User: The target is a PARP-type domain-containing protein from Hoylesella, possibly just one domain of it.

Target sequence: MKAINNKIVRARKPHHCDFCGCKIEKGAMYNLQFNKDGGDVWSNREHLECFELTSIIEFGDYDGITEQLFCEAIQDYIYKNHYDENLDDISDEWQKLNRYEASKRILQELNEAGVKHLKLSI

Starting antibody Fv, with heavy (H:) and light (L:) chains each numbered sequentially: VH: QVQLQQPGAELVKPGASVRLSCKASGYAFLLHKMYWVRQRPGQGLQSIGGISPVLDTANFNERFKTKATLTVDKSSSIAYLQLNSLTSEDSAVYYCTREGRSRSKYFLDYWGQGTLVTVSA VL: DIQMTQTTSSLSASLGDRVTISCRASQDISNYLNWYQQKPDGTVKLLIYYTSNLGSGVSSRFSGSGSGTDYSLTIKNLEQEDIATYFCQQGYKLPFTFGGGTKLEIK

Folding the sequences together gives this model.
Amino acid sequence: MKAINNKIVRARKPHHCDFCGCKIEKGAMYNLQFNKDGGDVWSNREHLECFELTSIIEFGDYDGITEQLFCEAIQDYIYKNHYDENLDDISDEWQKLNRYEASKRILQELNEAGVKHLKLSI
Amino acid sequence: QVQLQQPGAELVKPGASVRLSCKASGYAFLLHKMYWVRQRPGQGLQSIGGISPVLDTANFNERFKTKATLTVDKSSSIAYLQLNSLTSEDSAVYYCTREGRSRSKYFLDYWGQGTLVTVSA
Amino acid sequence: DIQMTQTTSSLSASLGDRVTISCRASQDISNYLNWYQQKPDGTVKLLIYYTSNLGSGVSSRFSGSGSGTDYSLTIKNLEQEDIATYFCQQGYKLPFTFGGGTKLEIK
């Protein structure tokens, strides 16, 4: 599967991000990605932040980035980096975030740490 | 066609601040980070830092954390580098450059022509 | 920070020659190595990314190779327009860092 075009558009109505699954609000700018595989052509809609995060995460040889794969990557990162031993779970702060909010904070943390390549255990 | 337009020169006095602009066109401004690179006379290239227009957040080379501020104007597709407390050591050419990517590979694929900053009393 | 070293600061060659410019990283950068050309007027252009991929519109006279810590840029059939300074740059982690440059002159 290969993206054949990307285009920034403004949401005229609410949409859902094909990476994190969360709402793209009316009026928000997002990436409209056109894809082709065999005879099929389709489009994906992505938060700009979630799209940027995919440039850092190394998904290996998978055929495209699905919502499931993206969300597993996010969960793996949070569990490895924000585990609270007293709770035996990820910290309270991170448990409250939806996947879009978590994705934005992960992106900020990776940029601040200078990480350009994040390899996952999934 | 991707273009990064920078003013050719700035003359500033020691102790002052200057804000350098980089007008981007021909691409989706929010999809690419913008980096700034300094080149002192007769010397090589030195990264200052980069900014994500999507998050409006910057990362800096540690050497520049207190010297430089990076901002963007998303609506005009302009990136800014502000340099503070200028000394003669800050006299250099300052480039803006776009971060391109191919999957997880990063490279600086388009460069402005550079702004020559001269700090002189 | 990852140190990038180009031990040859200046290189002189004849038209039609084949030249090779070397670059070494202070640690393994996993092929995340890019090459840039800076013309005498200050204009900078991406030549090679990820060790060996040609940048958009770049002549196939340029090629790159290497792995780990050691990388090189090769220019074959040297032309007058190749007079420039060549910089390697690691894209492995921030801050991005550049080699000191290799100035190519035609004799």

Advisor: All structures and binding changes here are computed predictions, not experimental observations.

User: If we introduce L:Y32R, should we expect the binder to improve?

Advisor: No, expect no meaningful change. In CDR-L1, L:Tyr32 hydrogen-bonds to the target's Glu58 and rests against its His117. Arginine keeps only the latter contact, while H:Ser104, H:Tyr106 and L:Gly91 lose theirs with that histidine. Why these losses cost so little is unclear. The starting design remains the best design so far.

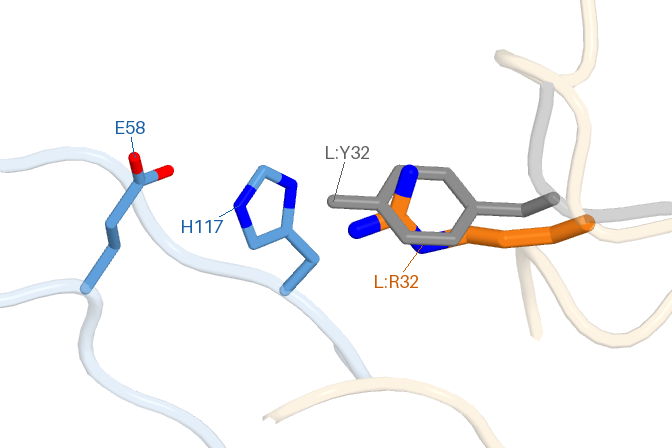
L:Y32R beside the target's Glu58 and His117, with the old side chain gray, the new one orange and target residues blue. Throughout, dashed lines are the polar contacts of just the one model drawn; a bond that most other predictions lack is treated as absent in the text.

User: How does H:S52E alter the way the binder recognises the target?

Advisor: Predicted recognition worsens. H:Ser52, in CDR-H2, hydrogen-bonds to the target's Glu52, whereas the mutant cannot be placed reliably on the target. A longer, negative side chain probably crowds and repels that glutamate. Serine stays.

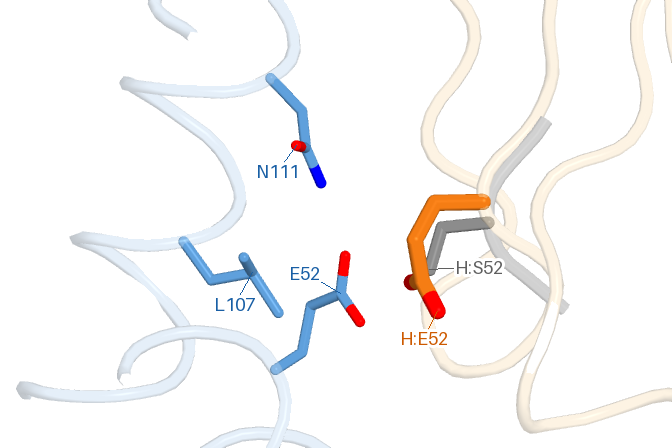
H:S52E with the target's Glu52, Leu107 and Asn111.

User: If we swap in H:L31R, does the binder hold on any differently?

Advisor: Yes, it is predicted to hold less well. H:Leu31, in CDR-H1, nestles against the target's Ile8, Asn31 and Phe51. With arginine the binding arrangement becomes uncertain, plausibly because a charge suits this largely hydrophobic patch poorly. We keep leucine.

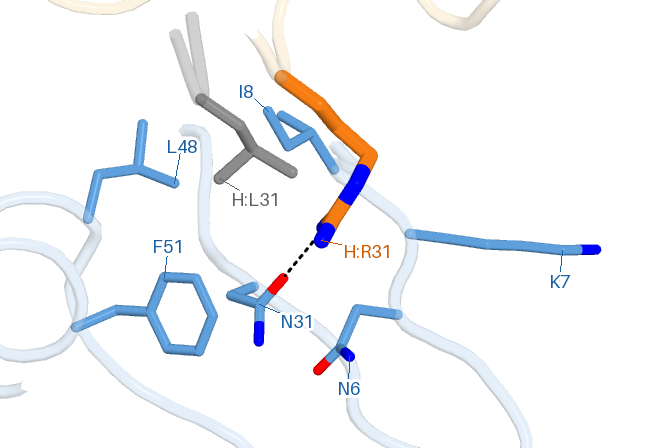
H:L31R among target residues including Ile8, Asn31 and Phe51.

User: Should I expect L:F96W to leave binding intact, or change it?

Advisor: Expect a change for the better. Both rings at this CDR-L3 position lie against the target's Lys116, and tryptophan's broader face may suit the lysine's long, positively tipped side chain. H:Ser104 gains a hydrogen bond to the backbone of target Ser55, although H:Ser52 and H:Tyr106 lose bonds to the target's Glu52 and Ile56 backbone, respectively. This becomes the best design so far.

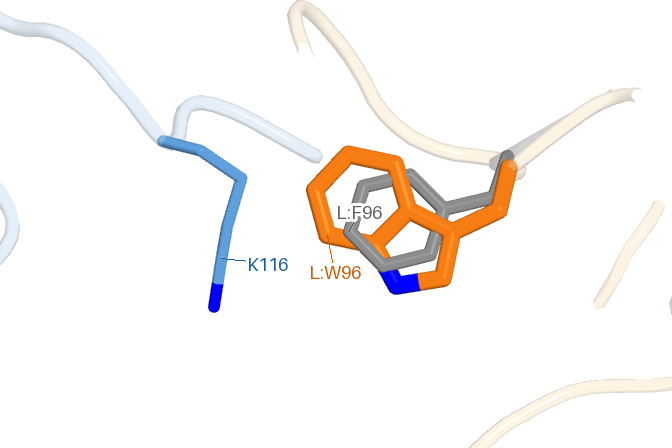
L:F96W beside the target's Lys116.

User: Would adding H:S102D improve the binder?

Advisor: Yes, improvement is expected. Neither serine nor aspartate at this CDR-H3 position touches the target consistently, and the new contact lies elsewhere, between H:Leu31 and the target's Asn6. The contacts offer no direct explanation, though the loop's preferred shape might shift. The replacement carries forward.

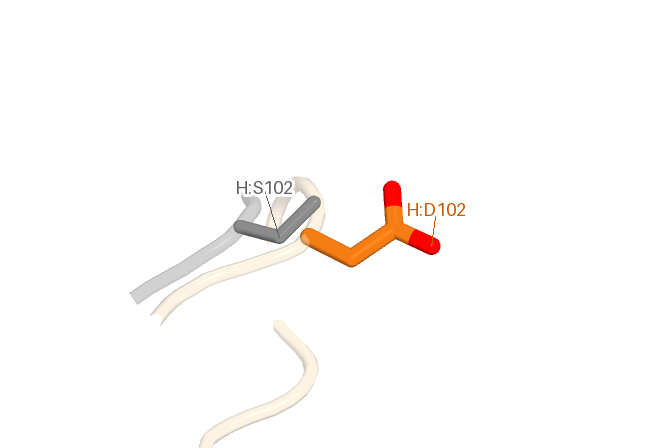
H:S102D, with no target residue close enough to draw.

User: What do H:S104Y and L:L94R together do to recognition?

Advisor: Predicted recognition worsens sharply. H:Ser104 uses its backbone to hydrogen-bond to the target's His117. L:Leu94 leans on the target's Gly114 and Lys116 and makes a backbone-to-backbone bond with that glycine. The mutant has no dependable modelled position. Tyrosine could be too bulky, or arginine could repel the lysine, but their effects cannot be separated. Both are dropped.

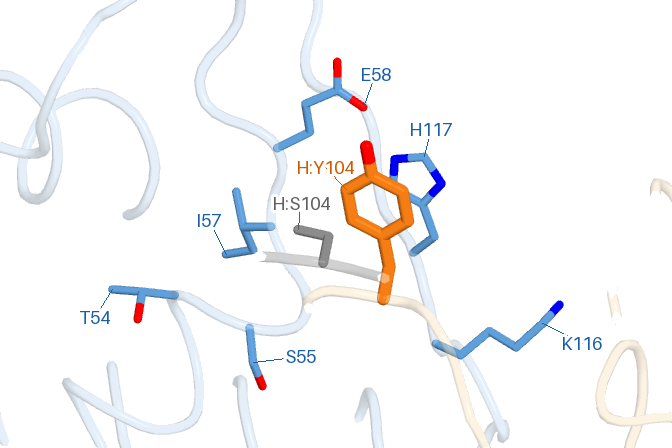
H:S104Y near target residues including Ser55, Glu58 and His117.

User: Does H:L55H change the binder's hold?

Advisor: Yes, the predicted hold weakens. In the best design so far, H:Leu55 of CDR-H2 sits against the target's helical Leu48 and Glu49. Histidine keeps the glutamate contact but exchanges target Leu48 for Leu107. Its rigid ring may fit this surface less comfortably, so leucine stays.

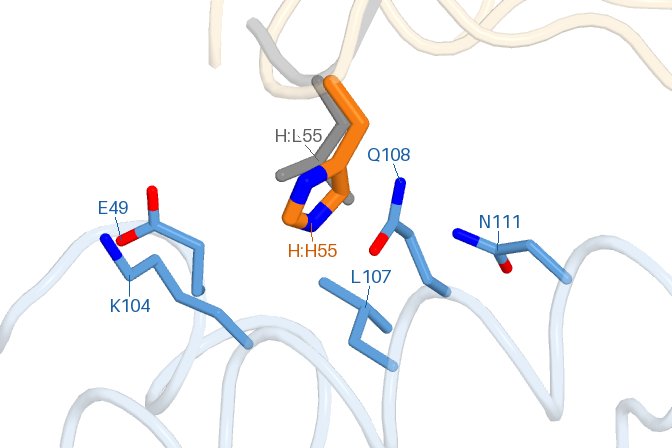
H:L55H near the target's Glu49 and Leu107, with the old binder laid onto the new pose.

User: Will H:L30Y preserve binding or change it?

Advisor: Expect a change for the worse. Either side chain at this CDR-H1 position touches the target's Ile8, but other contacts shift. H:Leu55 reaches target Leu107, H:Asn59 bonds to the backbone of target Asn111, and H:Glu99 forms a salt bridge with target Lys116. Meanwhile H:Leu31 leaves target Asn6, and H:Lys33 loses its salt bridge to target Glu52. The larger ring may nudge the binder into a poorer fit, and it is not kept.

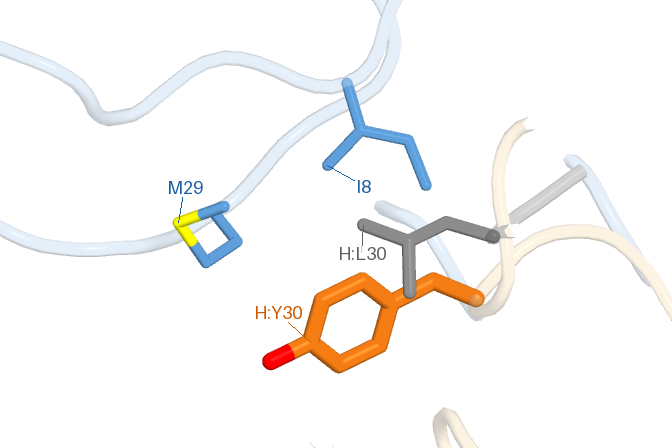
H:L30Y beside the target's Ile8 and Met29.

User: Should we expect an improvement from H:E99T?

Advisor: No, expect a steep decline. H:Glu99, in CDR-H3, only grazes the target's Lys116 in the best design so far, though they form a salt bridge in the starting design. With threonine, no trustworthy arrangement emerges. The negative charge may matter more than that light contact suggests, or glutamate may support the loop. It stays.

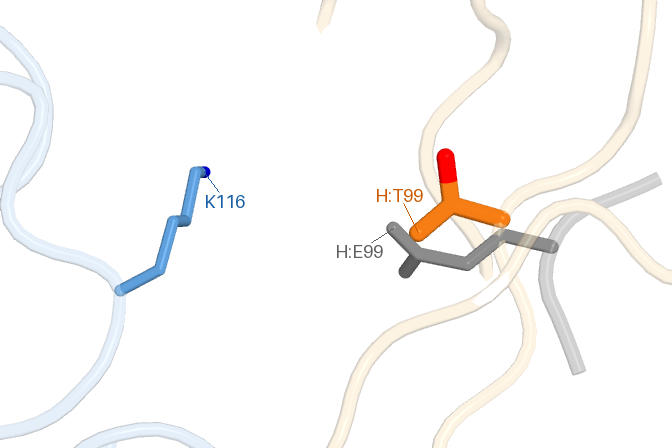
H:E99T near the target's Lys116.

User: How does H:Y106S affect recognition?

Advisor: Predicted recognition improves. H:Tyr106, in CDR-H3, hydrogen-bonds to the target's Ser55 and presses against that serine, Lys116 and His117. The replacement just brushes the lysine. H:Ala28, H:Leu30 and H:Leu31 gain contacts with the target's Ile8, Leu48 and Asn31, respectively, while H:Lys33, H:Leu55 and H:Arg101 lose contacts with its Glu52, Glu49 and Ser55. Removing the ring may let the binder settle better overall. This is now the best design so far.

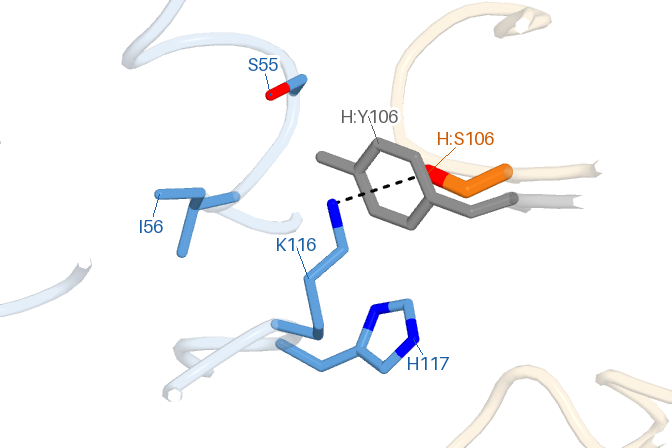
H:Y106S with the target's Ser55, Ile56, Lys116 and His117.

User: If we swap in H:D56G, is the hold any different?

Advisor: Yes, it is predicted to hold on better. Neither residue at this CDR-H2 position makes a lasting target contact, but H:Thr57 next door gains a hydrogen bond to the target's Asn111, and H:Lys33 now lies against its Glu52. Glycine may free the loop to turn, or losing a negative charge may help near an acidic surface. We carry it forward.

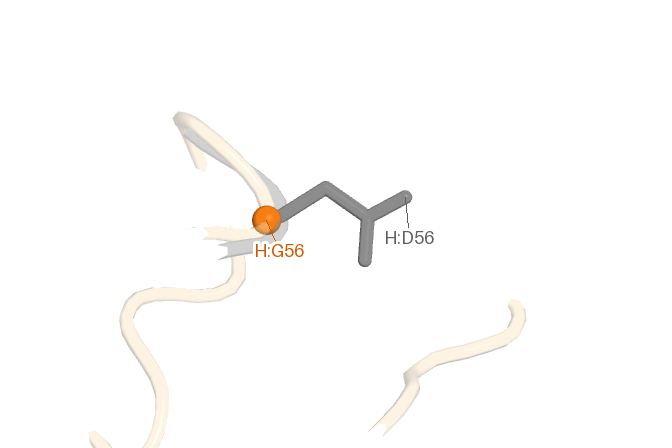
H:D56G, with no target residue near enough to show.

User: Would H:K33Y with H:P53I leave binding intact, or change it?

Advisor: Change it for the better, the predictions say. H:Lys33, in CDR-H1, again has its salt bridge to the target's Glu52 and hydrogen-bonds to its Asn111, but sits near the like-charged target Lys116. Tyrosine hydrogen-bonds to and rests on both partners, presumably without that repulsion. At H:53, neither proline nor isoleucine steadily touches the target. Credit cannot be divided between the replacements, and both join the best design so far.

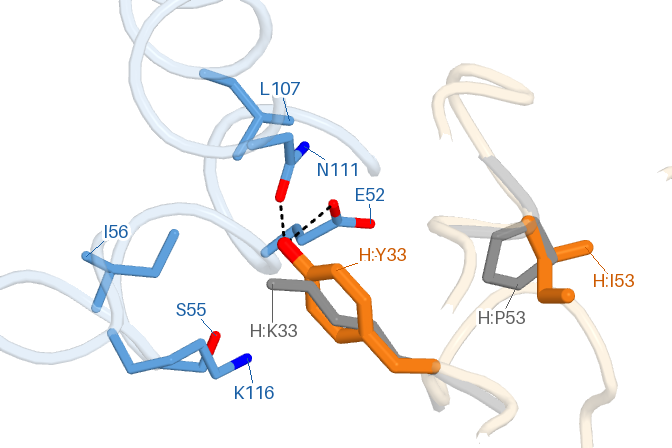
H:K33Y and H:P53I with target residues including Glu52, Asn111 and Lys116.

User: If we introduce H:A28P, H:V54L and H:R101H together, should the binder improve?

Advisor: Yes, improvement is expected. H:Pro28 keeps alanine's contact with the target's Ile8 and adds its Asn6. H:Leu54, like valine, covers the target's Leu48 and Glu49. H:His101 stays against target Phe51 but gives up arginine's hydrogen bonds to that residue's backbone and target Thr54, plus the contact with target Ser55.

Elsewhere, H:Arg103 reaches the target's Gly60 backbone and Ile65, and H:Leu55 meets its Asn111, while H:Leu30 leaves target Leu48 and H:Asn59 loses a bond to the backbone of target Glu112. The broader reach may help, but no single replacement can be credited. All three carry forward.

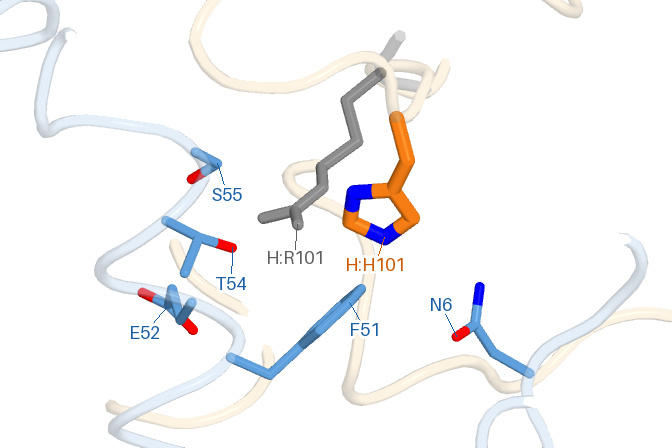
H:R101H near target residues including Phe51, Thr54 and Ser55.

User: How does H:Y33M alter recognition?

Advisor: Predicted recognition worsens. Methionine loses tyrosine's hydrogen bonds and packing with the target's Glu52 and Asn111, and only skims its Lys116. H:Ser52 also lets go of target Glu52, and H:Thr57 of target Asn111 and Glu112, although H:His101 gains target Ser55. This site seems to want a hydrogen-bonding group, which lysine and tyrosine both supply. Tyrosine stays.

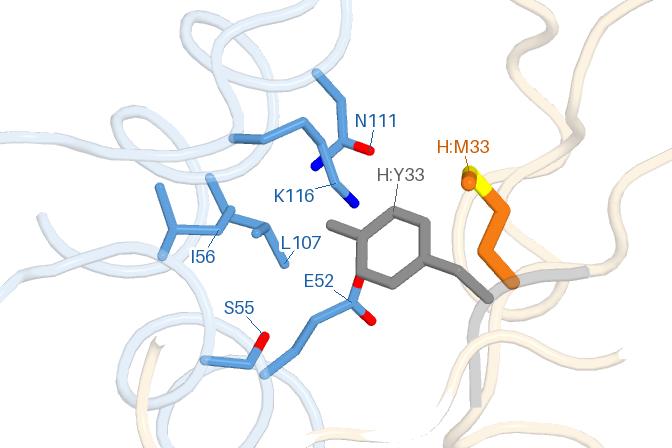
H:Y33M with target residues including Glu52, Asn111 and Lys116.

User: Does the binder hold on any differently with H:L55Q?

Advisor: Not really; the predicted hold is about the same. H:Leu55 now lies along the target's Leu107, Gln108 and Asn111. Glutamine still packs on the first two and hydrogen-bonds to the target's Gln108 and Asn111 and the backbones of its Lys104 and Gln108. Those bonds may only repay the cost of stripping water from the amide. Leucine is retained.

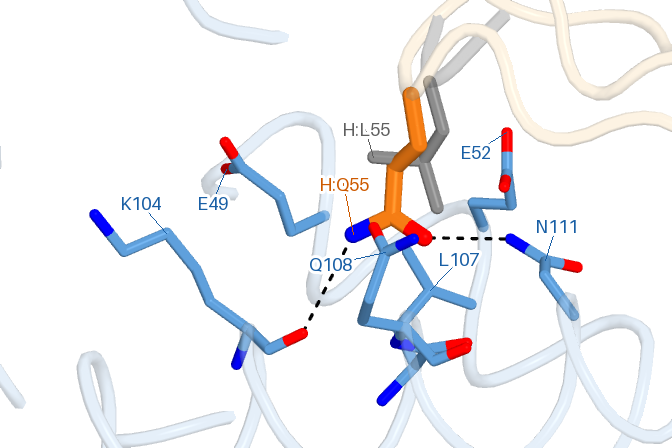
H:L55Q among target residues including Lys104, Leu107, Gln108 and Asn111.

User: Which design comes out best overall?

Advisor: The one combining H:A28P, H:K33Y, H:P53I, H:V54L, H:D56G, H:R101H, H:S102D, H:Y106S and L:F96W. It is predicted to bind far better than the start, with a confidently modelled interface.

Final sequence: VH: QVQLQQPGAELVKPGASVRLSCKASGYPFLLHYMYWVRQRPGQGLQSIGGISILLGTANFNERFKTKATLTVDKSSSIAYLQLNSLTSEDSAVYYCTREGHDRSKSFLDYWGQGTLVTVSA VL: DIQMTQTTSSLSASLGDRVTISCRASQDISNYLNWYQQKPDGTVKLLIYYTSNLGSGVSSRFSGSGSGTDYSLTIKNLEQEDIATYFCQQGYKLPWTFGGGTKLEIK

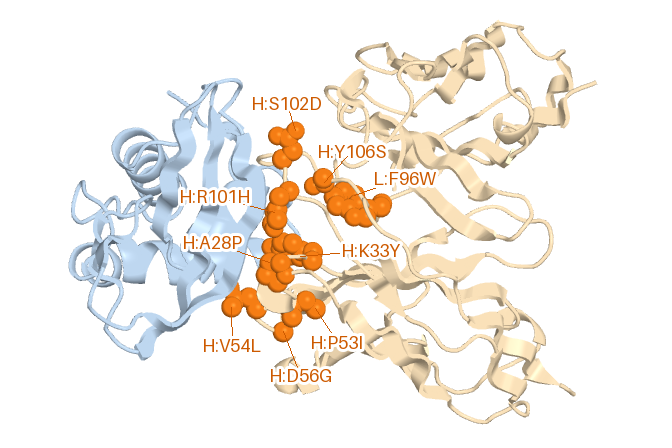
The final complex, with the target pale blue, the binder pale orange and side chains that differ from the start as orange spheres.

User: What does this target want from a binder?

Advisor: The predictions favor leucines at H:30 and H:31 against the target's Ile8, with H:31 also covering its Phe51, and an aliphatic side chain at H:54 over its Leu48 and Glu49. They favor hydrogen-bond donors for the target's Glu52 and Asn111: tyrosine at H:33 for both, and a small serine at H:52 for the glutamate. Leucine or glutamine suits the neighboring helix at H:55.

Around the target's Lys116, they favor glutamate at H:99, tryptophan at L:96 and a small serine at H:106, while the backbones of H:Ser104 and L:Gly91 hold the target's His117. Glycine at H:56 and aspartate at H:102 appear to help indirectly.

They disfavor glutamate at H:52, arginine at H:31, tyrosine at H:30, methionine at H:33, histidine at H:55, threonine at H:99, and the pairing of H:S104Y with L:L94R. Extra hydrogen bonds alone do not guarantee better predicted binding.